Client: Which surface of the target does the binder cover? The target is a DUF4326 domain-containing protein from Chloroflexota.

Target sequence: MCSITNFKRYGSIQALNQAFGDHWVYIGRANSYAGLEQSPLANPFKVKDFGGRGRTLPHYRRWLWERIQAGDEVILNALKAIADDTVLVCWCKPGPCHGDVVKAAAAWVRNQTDA

Starting binder sequence: MSERDVRRSADEVMRAMVRGERAADAAVDRVIDRALRAAGTSDLRVARRFAERVVDEMGRHNDDMAMSAADDFLRVLRRRQ

In silico complex, binder last:
């Protein structure tokens, strides 16, 4: 099963590589402090604009599924790179996290050829 | 505490967060101590109010980091109660 962790637990890309090899995927916004580039799966809805943590998640869910249904290749390719043993890396956990939406979407994309 | 103190504290926490969880906890702890010392009190509500200002400042820079720091501040404040 795909899991989610906070970058802070590892503190560096090198530590993530040591722990997980190539089996982790960053899903957050660009972060020059950590040397992390913007993920296409990053949550575009800011907590400040929506009145609190977790309140962006219904909007994120709608946005992501709309992009999937539209056949957005950047989004679909990002989701296809997420396997059952992939560790998703964010800054959100243990709080509400868009990674839970990503996890569900990636599972759905993987299962499209089985039905 | 001044707006300069808020900005300095926000930068301190952000830099610590990319060194790891232990460094982040230590930075949050130092910010809390500084707020209490500056106010001459042991009342954690004073430290909480300052922490909220720091988190707001971090949010102007990086929303993800601000959310993570809010968790750290709450955890450390609860430990002190």
């Amino acid at each position: 099963m795909c899991s989610i962790t906070n970058f802070k637990r590892y503190g560096s890309i090198q530590a993530l590589n040591q722990a997980f090899g190539d089996h982790w995927v960053y899903i957050g916004r660009a972060n020059s402090y950590a040397g992390l580039e913007q993920s296409p799966l990053a949550n575009p809805f800011k907590v400040k604009d929506f009145g609190g943590r977790g309140r962006t998640l219904p909007h994120y869910r709608r946005w992501l599924w709309e992009r999937i249904q539209a056949g957005d290749e950047v989004i679909l390719n990002a989701l296809k790179a997420i396997a059952d043993d992939t560790v998703l890396v964010c800054w959100c956990k243990p709080g509400p996290c868009h990674g839970d939406v990503v996890k569900a979407a990636a599972a759905w994309v993987r299962n499209q050829t089985d039905a | 505490m001044s707006e300069r103190d808020v900005r300095r504290s926000a930068d301190e926490v952000m830099r610590a967060m990319v060194r790891g969880e232990r460094a982040a906890d230590a930075a949050v702890d130092r910010v809390i101590d500084r707020a209490l010392r500056a106010a001459g009190t042991s009342d954690l509500r004073v430290a909480r109010r300052f922490a909220e200002r720091v988190v707001d400042e971090m949010g102007r820079h990086n929303d993800d980091m601000a959310m993570s720091a809010a968790d750290d501040f709450l955890r450390v404040l609860r430990r002190r109660q």

Consultant: This 81-residue minibinder covers a patch made largely of loops, with the target's aromatic Tyr33 and Trp91 and its positively charged Lys8, Arg29 and Arg53. All structures and binding effects here are computed, not measured. Each round is compared with the baseline, the best design up to that point.

Client: What does D63L do, in the binder's fourth helix?

Consultant: It is predicted to be severely damaging, so Asp63 stays. The aspartate forms a salt bridge with the target's Arg29 and a hydrogen bond to the backbone of Val47. Leucine can make neither, which may explain why the variant has no reliable pose.

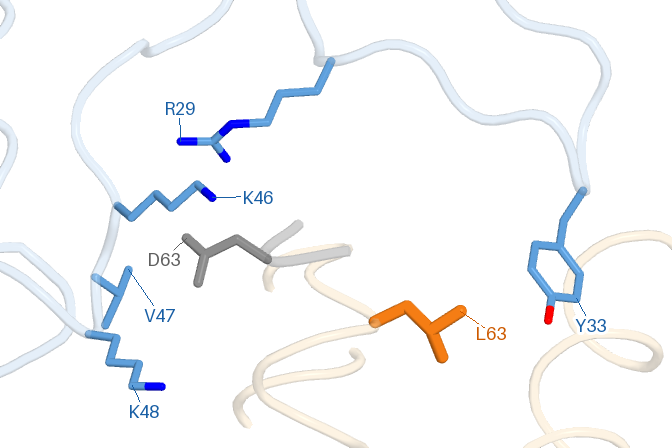
D63L laid onto the earlier pose near the target's Arg29, Lys46 and Val47, with the old side chain gray, the new one orange and target residues blue. These views use one predicted model apiece and draw its polar contacts as dashes; the text follows the consensus of the predictions, so the two can differ.

Client: And R19T, in the first helix?

Consultant: This substitution is predicted to strengthen binding and enters the baseline. Arginine only grazes the target's Gly11, while threonine grazes Tyr10 as well. Such faint contacts explain little, though shedding a positive charge may suit this basic patch.

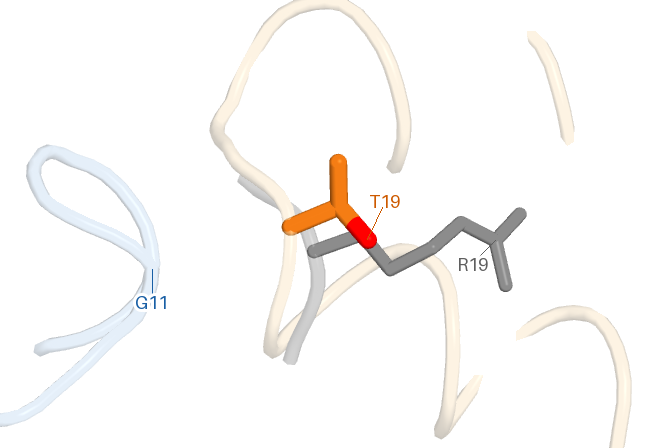
R19T beside the target's Gly11.

Client: How does D64S fare, in the fourth helix?

Consultant: It is predicted to be tolerated, without a gain, so Asp64 remains. Serine still rests against the target's Trp91 but gives up the salt bridge and backbone hydrogen bond with Arg29. Those links appear dispensable at this position.

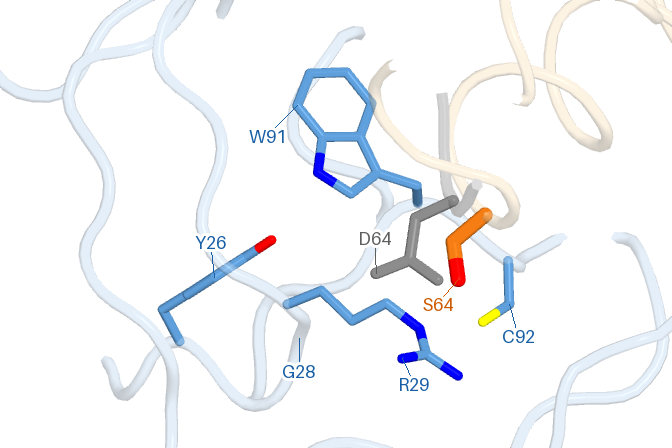
D64S with the target's Arg29, Trp91 and Cys92.

Client: What about D11E, in the first helix?

Consultant: Predicted binding is essentially unchanged, and the baseline keeps Asp11. Both acids lie against the target's Tyr33 and hydrogen-bond to it, so the extra length seems to make no difference.

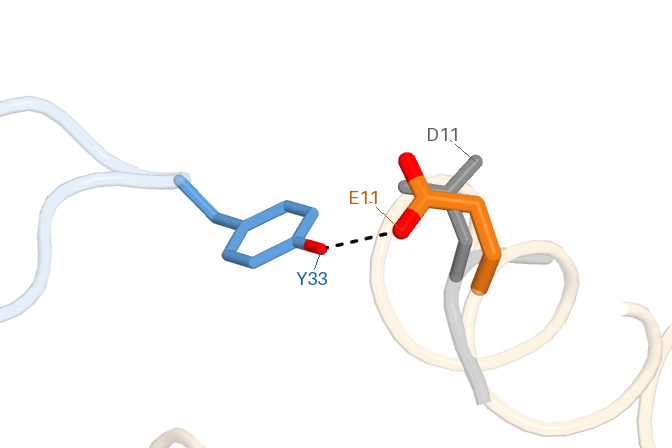
D11E next to the target's Tyr33.

Client: What happens with M65A, in the fourth helix?

Consultant: It is predicted to weaken binding and is dropped. Methionine touches the target's Asn31 and Trp91, whereas alanine reaches only Trp91. The binder's Val18 gains contact with Trp91, but its Asp63 and Asp64 lose their salt bridges to Arg29. Bulk here may hold the neighboring residues in position.

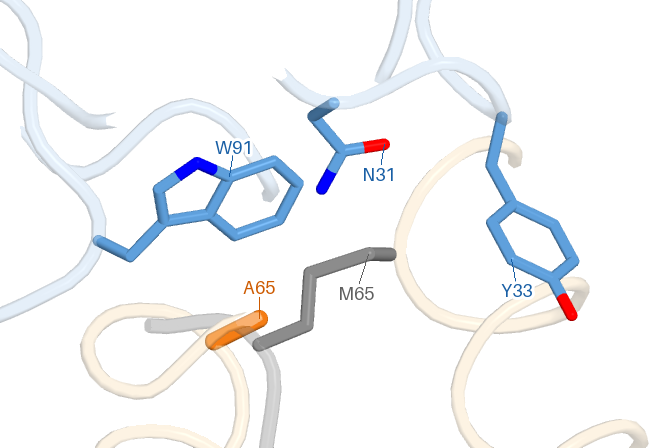
M65A among the target's Asn31, Tyr33 and Trp91.

Client: And D72W, farther along that helix?

Consultant: A large loss of binding is predicted, so Asp72 is kept. It pairs with the target's Lys8, a salt bridge that a bulky, neutral tryptophan cannot form. The variant finds no dependable placement on the target.

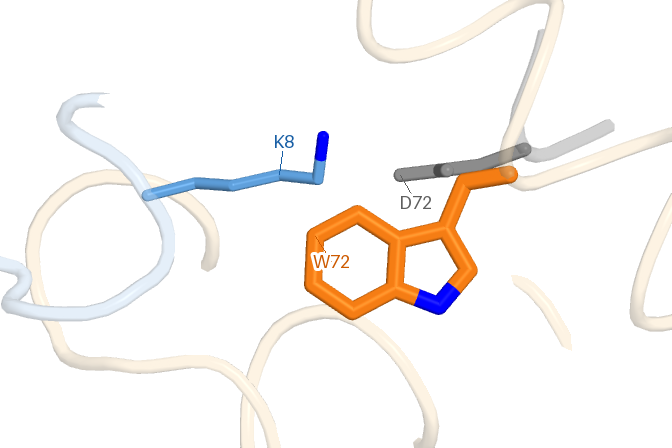
D72W near the target's Lys8.

Client: The next round combines E21P in the second helix with E52M and H61F in the third. What is the result?

Consultant: Together they are predicted to be advantageous, and all three join the baseline. Phe61 lies against the target's Asn31 and Tyr33, where histidine has no stable contact. Pro21 keeps glutamate's contact with Arg9 but loses its backbone hydrogen bond to Lys8. Position 52 stays off the interface. The binder's Asp64 also trades its Arg29 salt bridge and Trp91 contact for Cys92. The added aromatic packing is a plausible cause, but no substitution can be credited alone.

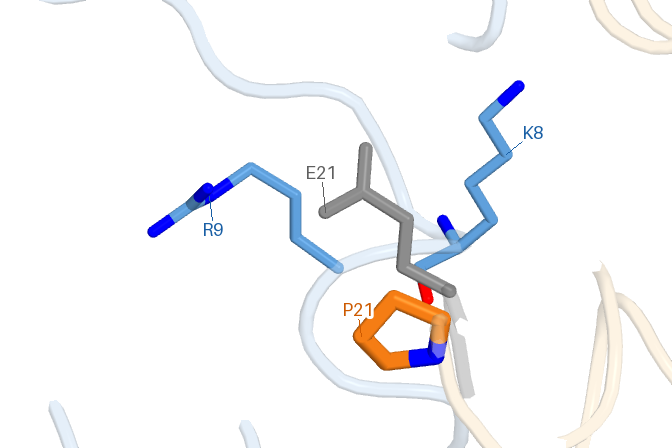
E21P beside the target's Lys8 and Arg9.

Client: How about M52S, D63E and M65F together?

Consultant: The set is predicted to be tolerated but no better, and none is retained. Ser52 makes no lasting target contact. Glu63 preserves aspartate's interactions and adds a hydrogen bond to the backbone of the target's Lys48, while Phe65 extends from Trp91 to Asn31 and Tyr33. Elsewhere, the binder's Asn62 bonds to the backbone of Ala30 and its Asp64 regains Arg29, but its Pro21 leaves Arg9. More contacts need not mean a better design.

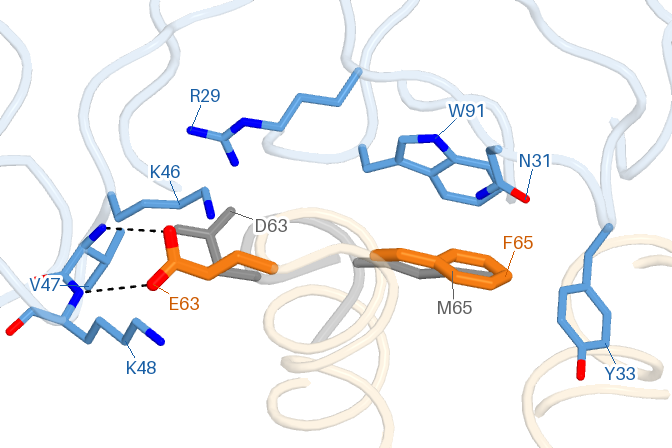
D63E and M65F with the target's Arg29, Asn31, Tyr33, Val47, Lys48 and Trp91.

Client: And M17L and T19R in the first helix, with M67E in the fourth?

Consultant: This combination is predicted to weaken binding sharply and is discarded. Leu17 keeps the target's Lys8 but loses methionine's contact with Trp91. Glu67 keeps Val47 but loses Arg53, despite their opposite charges. Arg19 reverses the earlier favorable substitution. New links from the binder's Asn62 and Asp64 do not compensate, and the blame cannot be divided among the three.

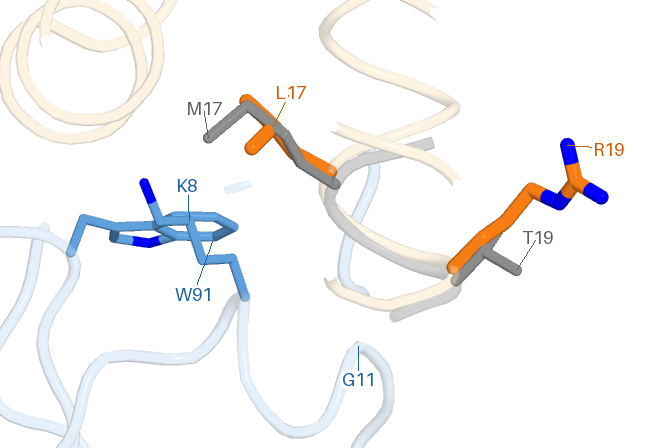
M17L and T19R with the target's Lys8, Gly11 and Trp91.

Client: What does D64M do?

Consultant: It is predicted to be advantageous, and Met64 becomes part of the baseline. Aspartate at this stage touches only the target's Cys92, while methionine also reaches Asn43, Val47 and Arg53. A longer, uncharged side chain probably fits this space better.

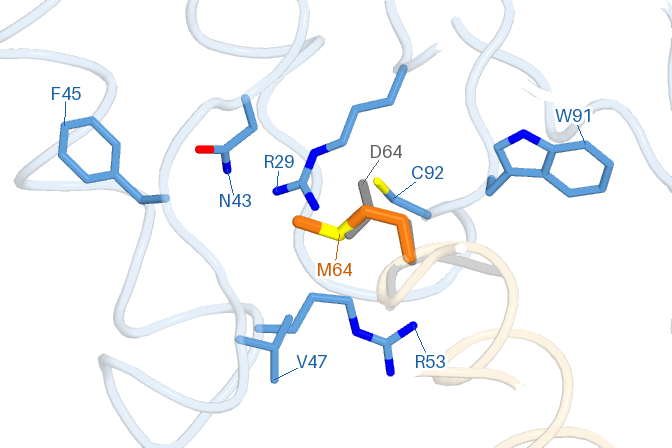
D64M among the target's Asn43, Val47, Arg53 and Cys92.

Client: What about D29E, in the binder's second helix?

Consultant: The prediction is neutral, so the binder's Asp29 stays. The charge is the same, and neither side chain has a steady contact with the target.

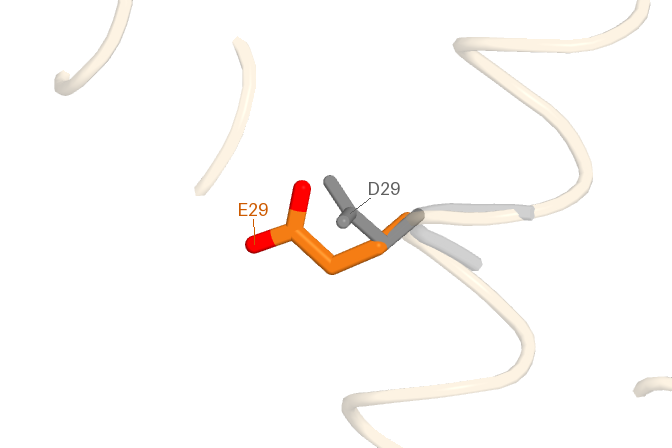
D29E, with no target residue close enough to be drawn.

Client: And V28P, next door?

Consultant: Binding is predicted to strengthen, and Pro28 is carried forward. Neither valine nor proline contacts the target consistently, so the interface offers no explanation. Proline restricts the backbone and might alter how the second helix sits, but that is conjecture.

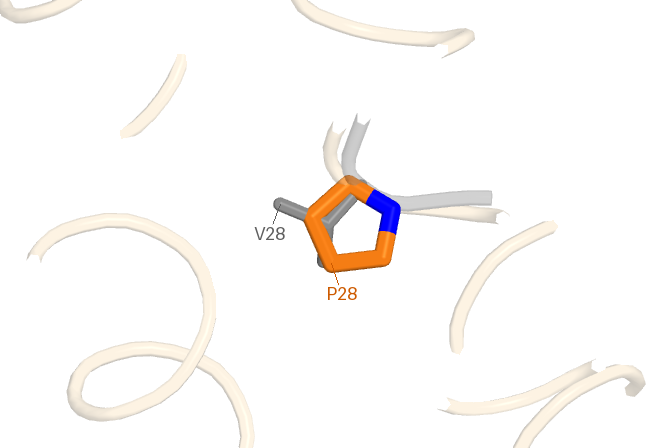
V28P, with no target residue near enough to be shown.

Client: How does G20E fare, in the loop between the first two helices?

Consultant: It is predicted to be highly damaging, and Gly20 remains. Glycine brushes the target's Lys8, Tyr10 and Gly11. Glutamate holds none of these contacts, and the binder's Pro21 shifts from Arg9 to Tyr10. The turn may depend on glycine's small size or its unusual backbone freedom.

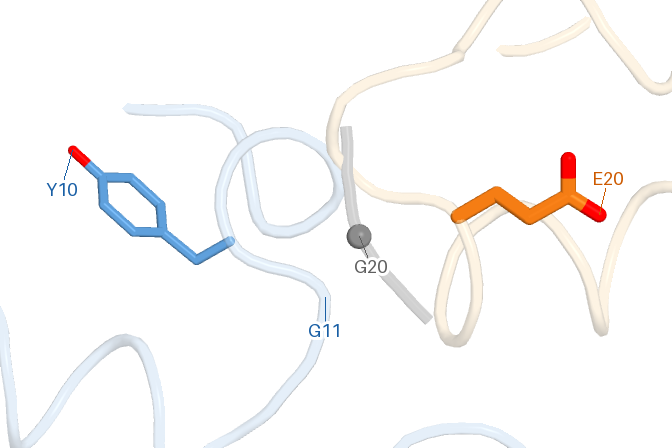
G20E near the target's Tyr10 and Gly11.

Client: What happens with A24Q, in the second helix?

Consultant: The substitution is predicted to weaken binding and is left out. Alanine just reaches the target's Lys8, whereas glutamine presses against it. A long polar side chain may get in the way of that lysine.

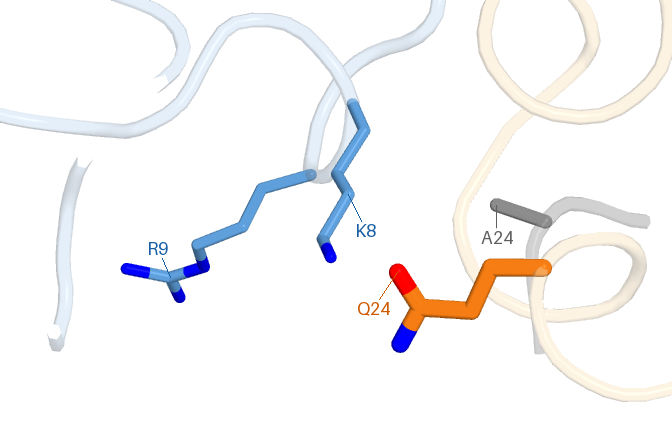
A24Q beside the target's Lys8 and Arg9.

Client: And D72Y?

Consultant: Tyrosine is predicted to be very damaging, so the baseline keeps Asp72. The ring lies against the target's Lys8, but the salt bridge is gone. Together with the tryptophan result, this suggests that aromatic packing cannot replace the charge pair.

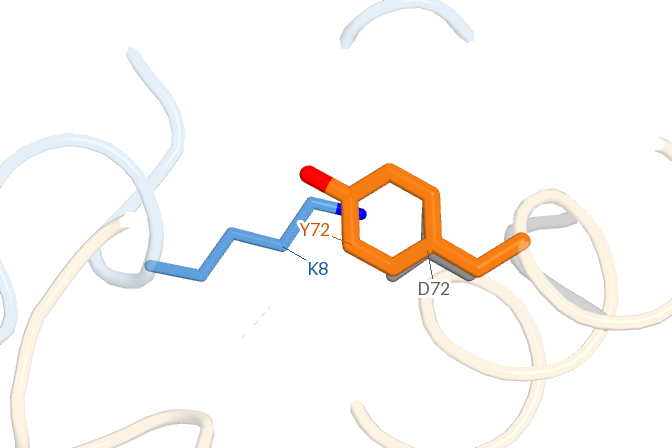
D72Y next to the target's Lys8.

Client: What about A24V?

Consultant: Valine is predicted to be tolerated, with no benefit, and Ala24 stays. Like glutamine, it makes fuller contact with the target's Lys8 than alanine does. Contact alone therefore seems not to be the problem, and glutamine's length or polarity is the likelier cause.

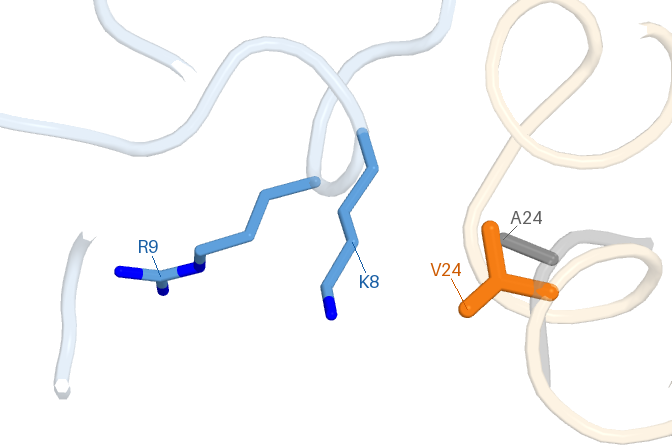
A24V with the target's Lys8 and Arg9.

Client: What does P21Q do?

Consultant: It is predicted to weaken binding greatly and is not adopted. Proline rests on the target's Arg9, while the glutamine variant has no trustworthy pose. Proline often suits the start of a helix, and here it may fix the turn after the binder's Gly20.

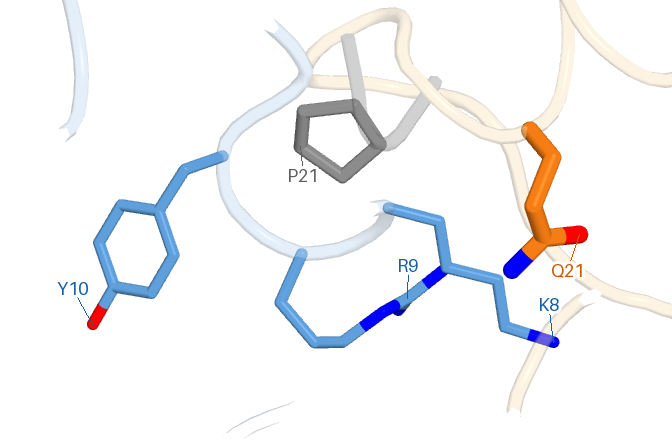
P21Q laid onto the earlier pose, near the target's Lys8, Arg9 and Tyr10.

Client: And P21I?

Consultant: This too is predicted to be severely damaging, leaving Pro21 in place. Proline's contact with the target's Arg9 again gives way to an uncertain pose, so a nonpolar side chain seems insufficient. The starting design does dock with glutamate here, so the need for proline may depend on the other substitutions.

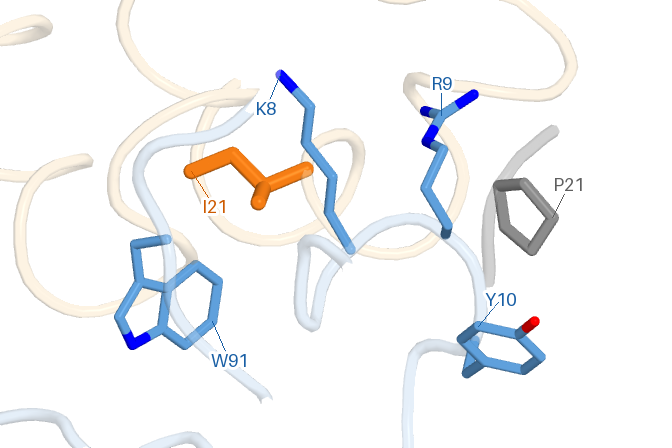
P21I laid onto the earlier pose, near the target's Lys8, Arg9, Tyr10 and Trp91.

Client: How does M64Q fare?

Consultant: It is predicted to be tolerated, about level with methionine, which is retained. Glutamine keeps the target's Cys92 but loses Asn43, Val47 and Arg53, while the binder's Asp63 gains contact with Lys46. Methionine's extra contacts thus seem inessential. What the two share is length and a lack of charge.

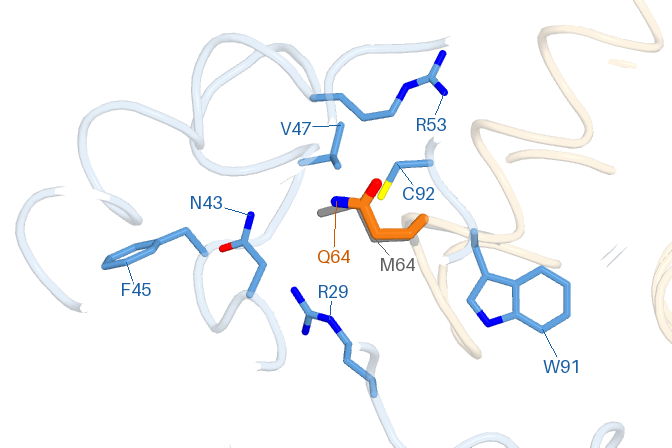
M64Q among the target's Asn43, Val47, Arg53 and Cys92.

Client: Which design comes out best overall?

Consultant: The one carrying R19T, E21P, V28P, E52M, H61F and D64M. It is predicted to bind far better than the starting design, with a confidently modelled interface.

Final binder sequence: MSERDVRRSADEVMRAMVTGPRAADAAPDRVIDRALRAAGTSDLRVARRFAMRVVDEMGRFNDMMAMSAADDFLRVLRRRQ

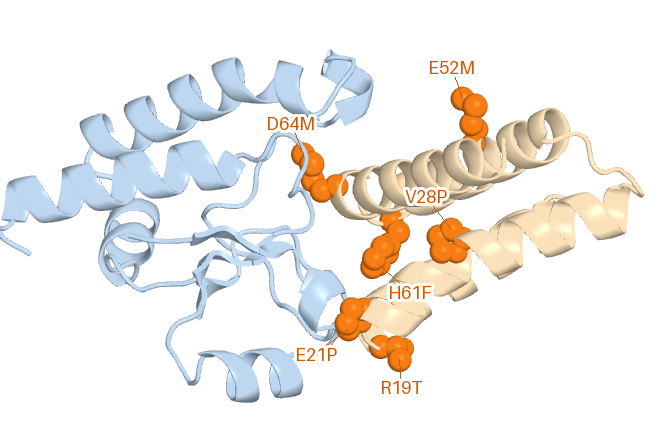
The whole final complex, with the target pale blue, the binder pale orange and the side chains that differ from the start as orange spheres.

Client: So what does this target want from a binder?

Consultant: The predictions favor acids at binder positions 63 and 72, facing the target's Arg29 and Lys8. The binder's Asp71 also pairs with Arg53, and its Ser68 hydrogen-bonds to Asn6, Lys8 and Trp91, though neither is varied.

They also favor covering the target's aromatics. The binder's Asp11, Met14, Arg15, Val18 and Phe61 surround Tyr33, while its Met17 and Met65 lie on Trp91. Nearby, Met67 rests on the target's Val47 and Arg53, and position 64 does best with a long, uncharged side chain. Around the binder's first turn, the preference is for Thr19, Gly20, Pro21 and a compact residue at 24, with Pro28 helping for unclear reasons.

The changes to avoid are trading the acids at 63 and 72 for hydrophobic or aromatic residues, shrinking 65 to alanine, putting glutamine at 24, and disturbing the Gly20–Pro21 turn.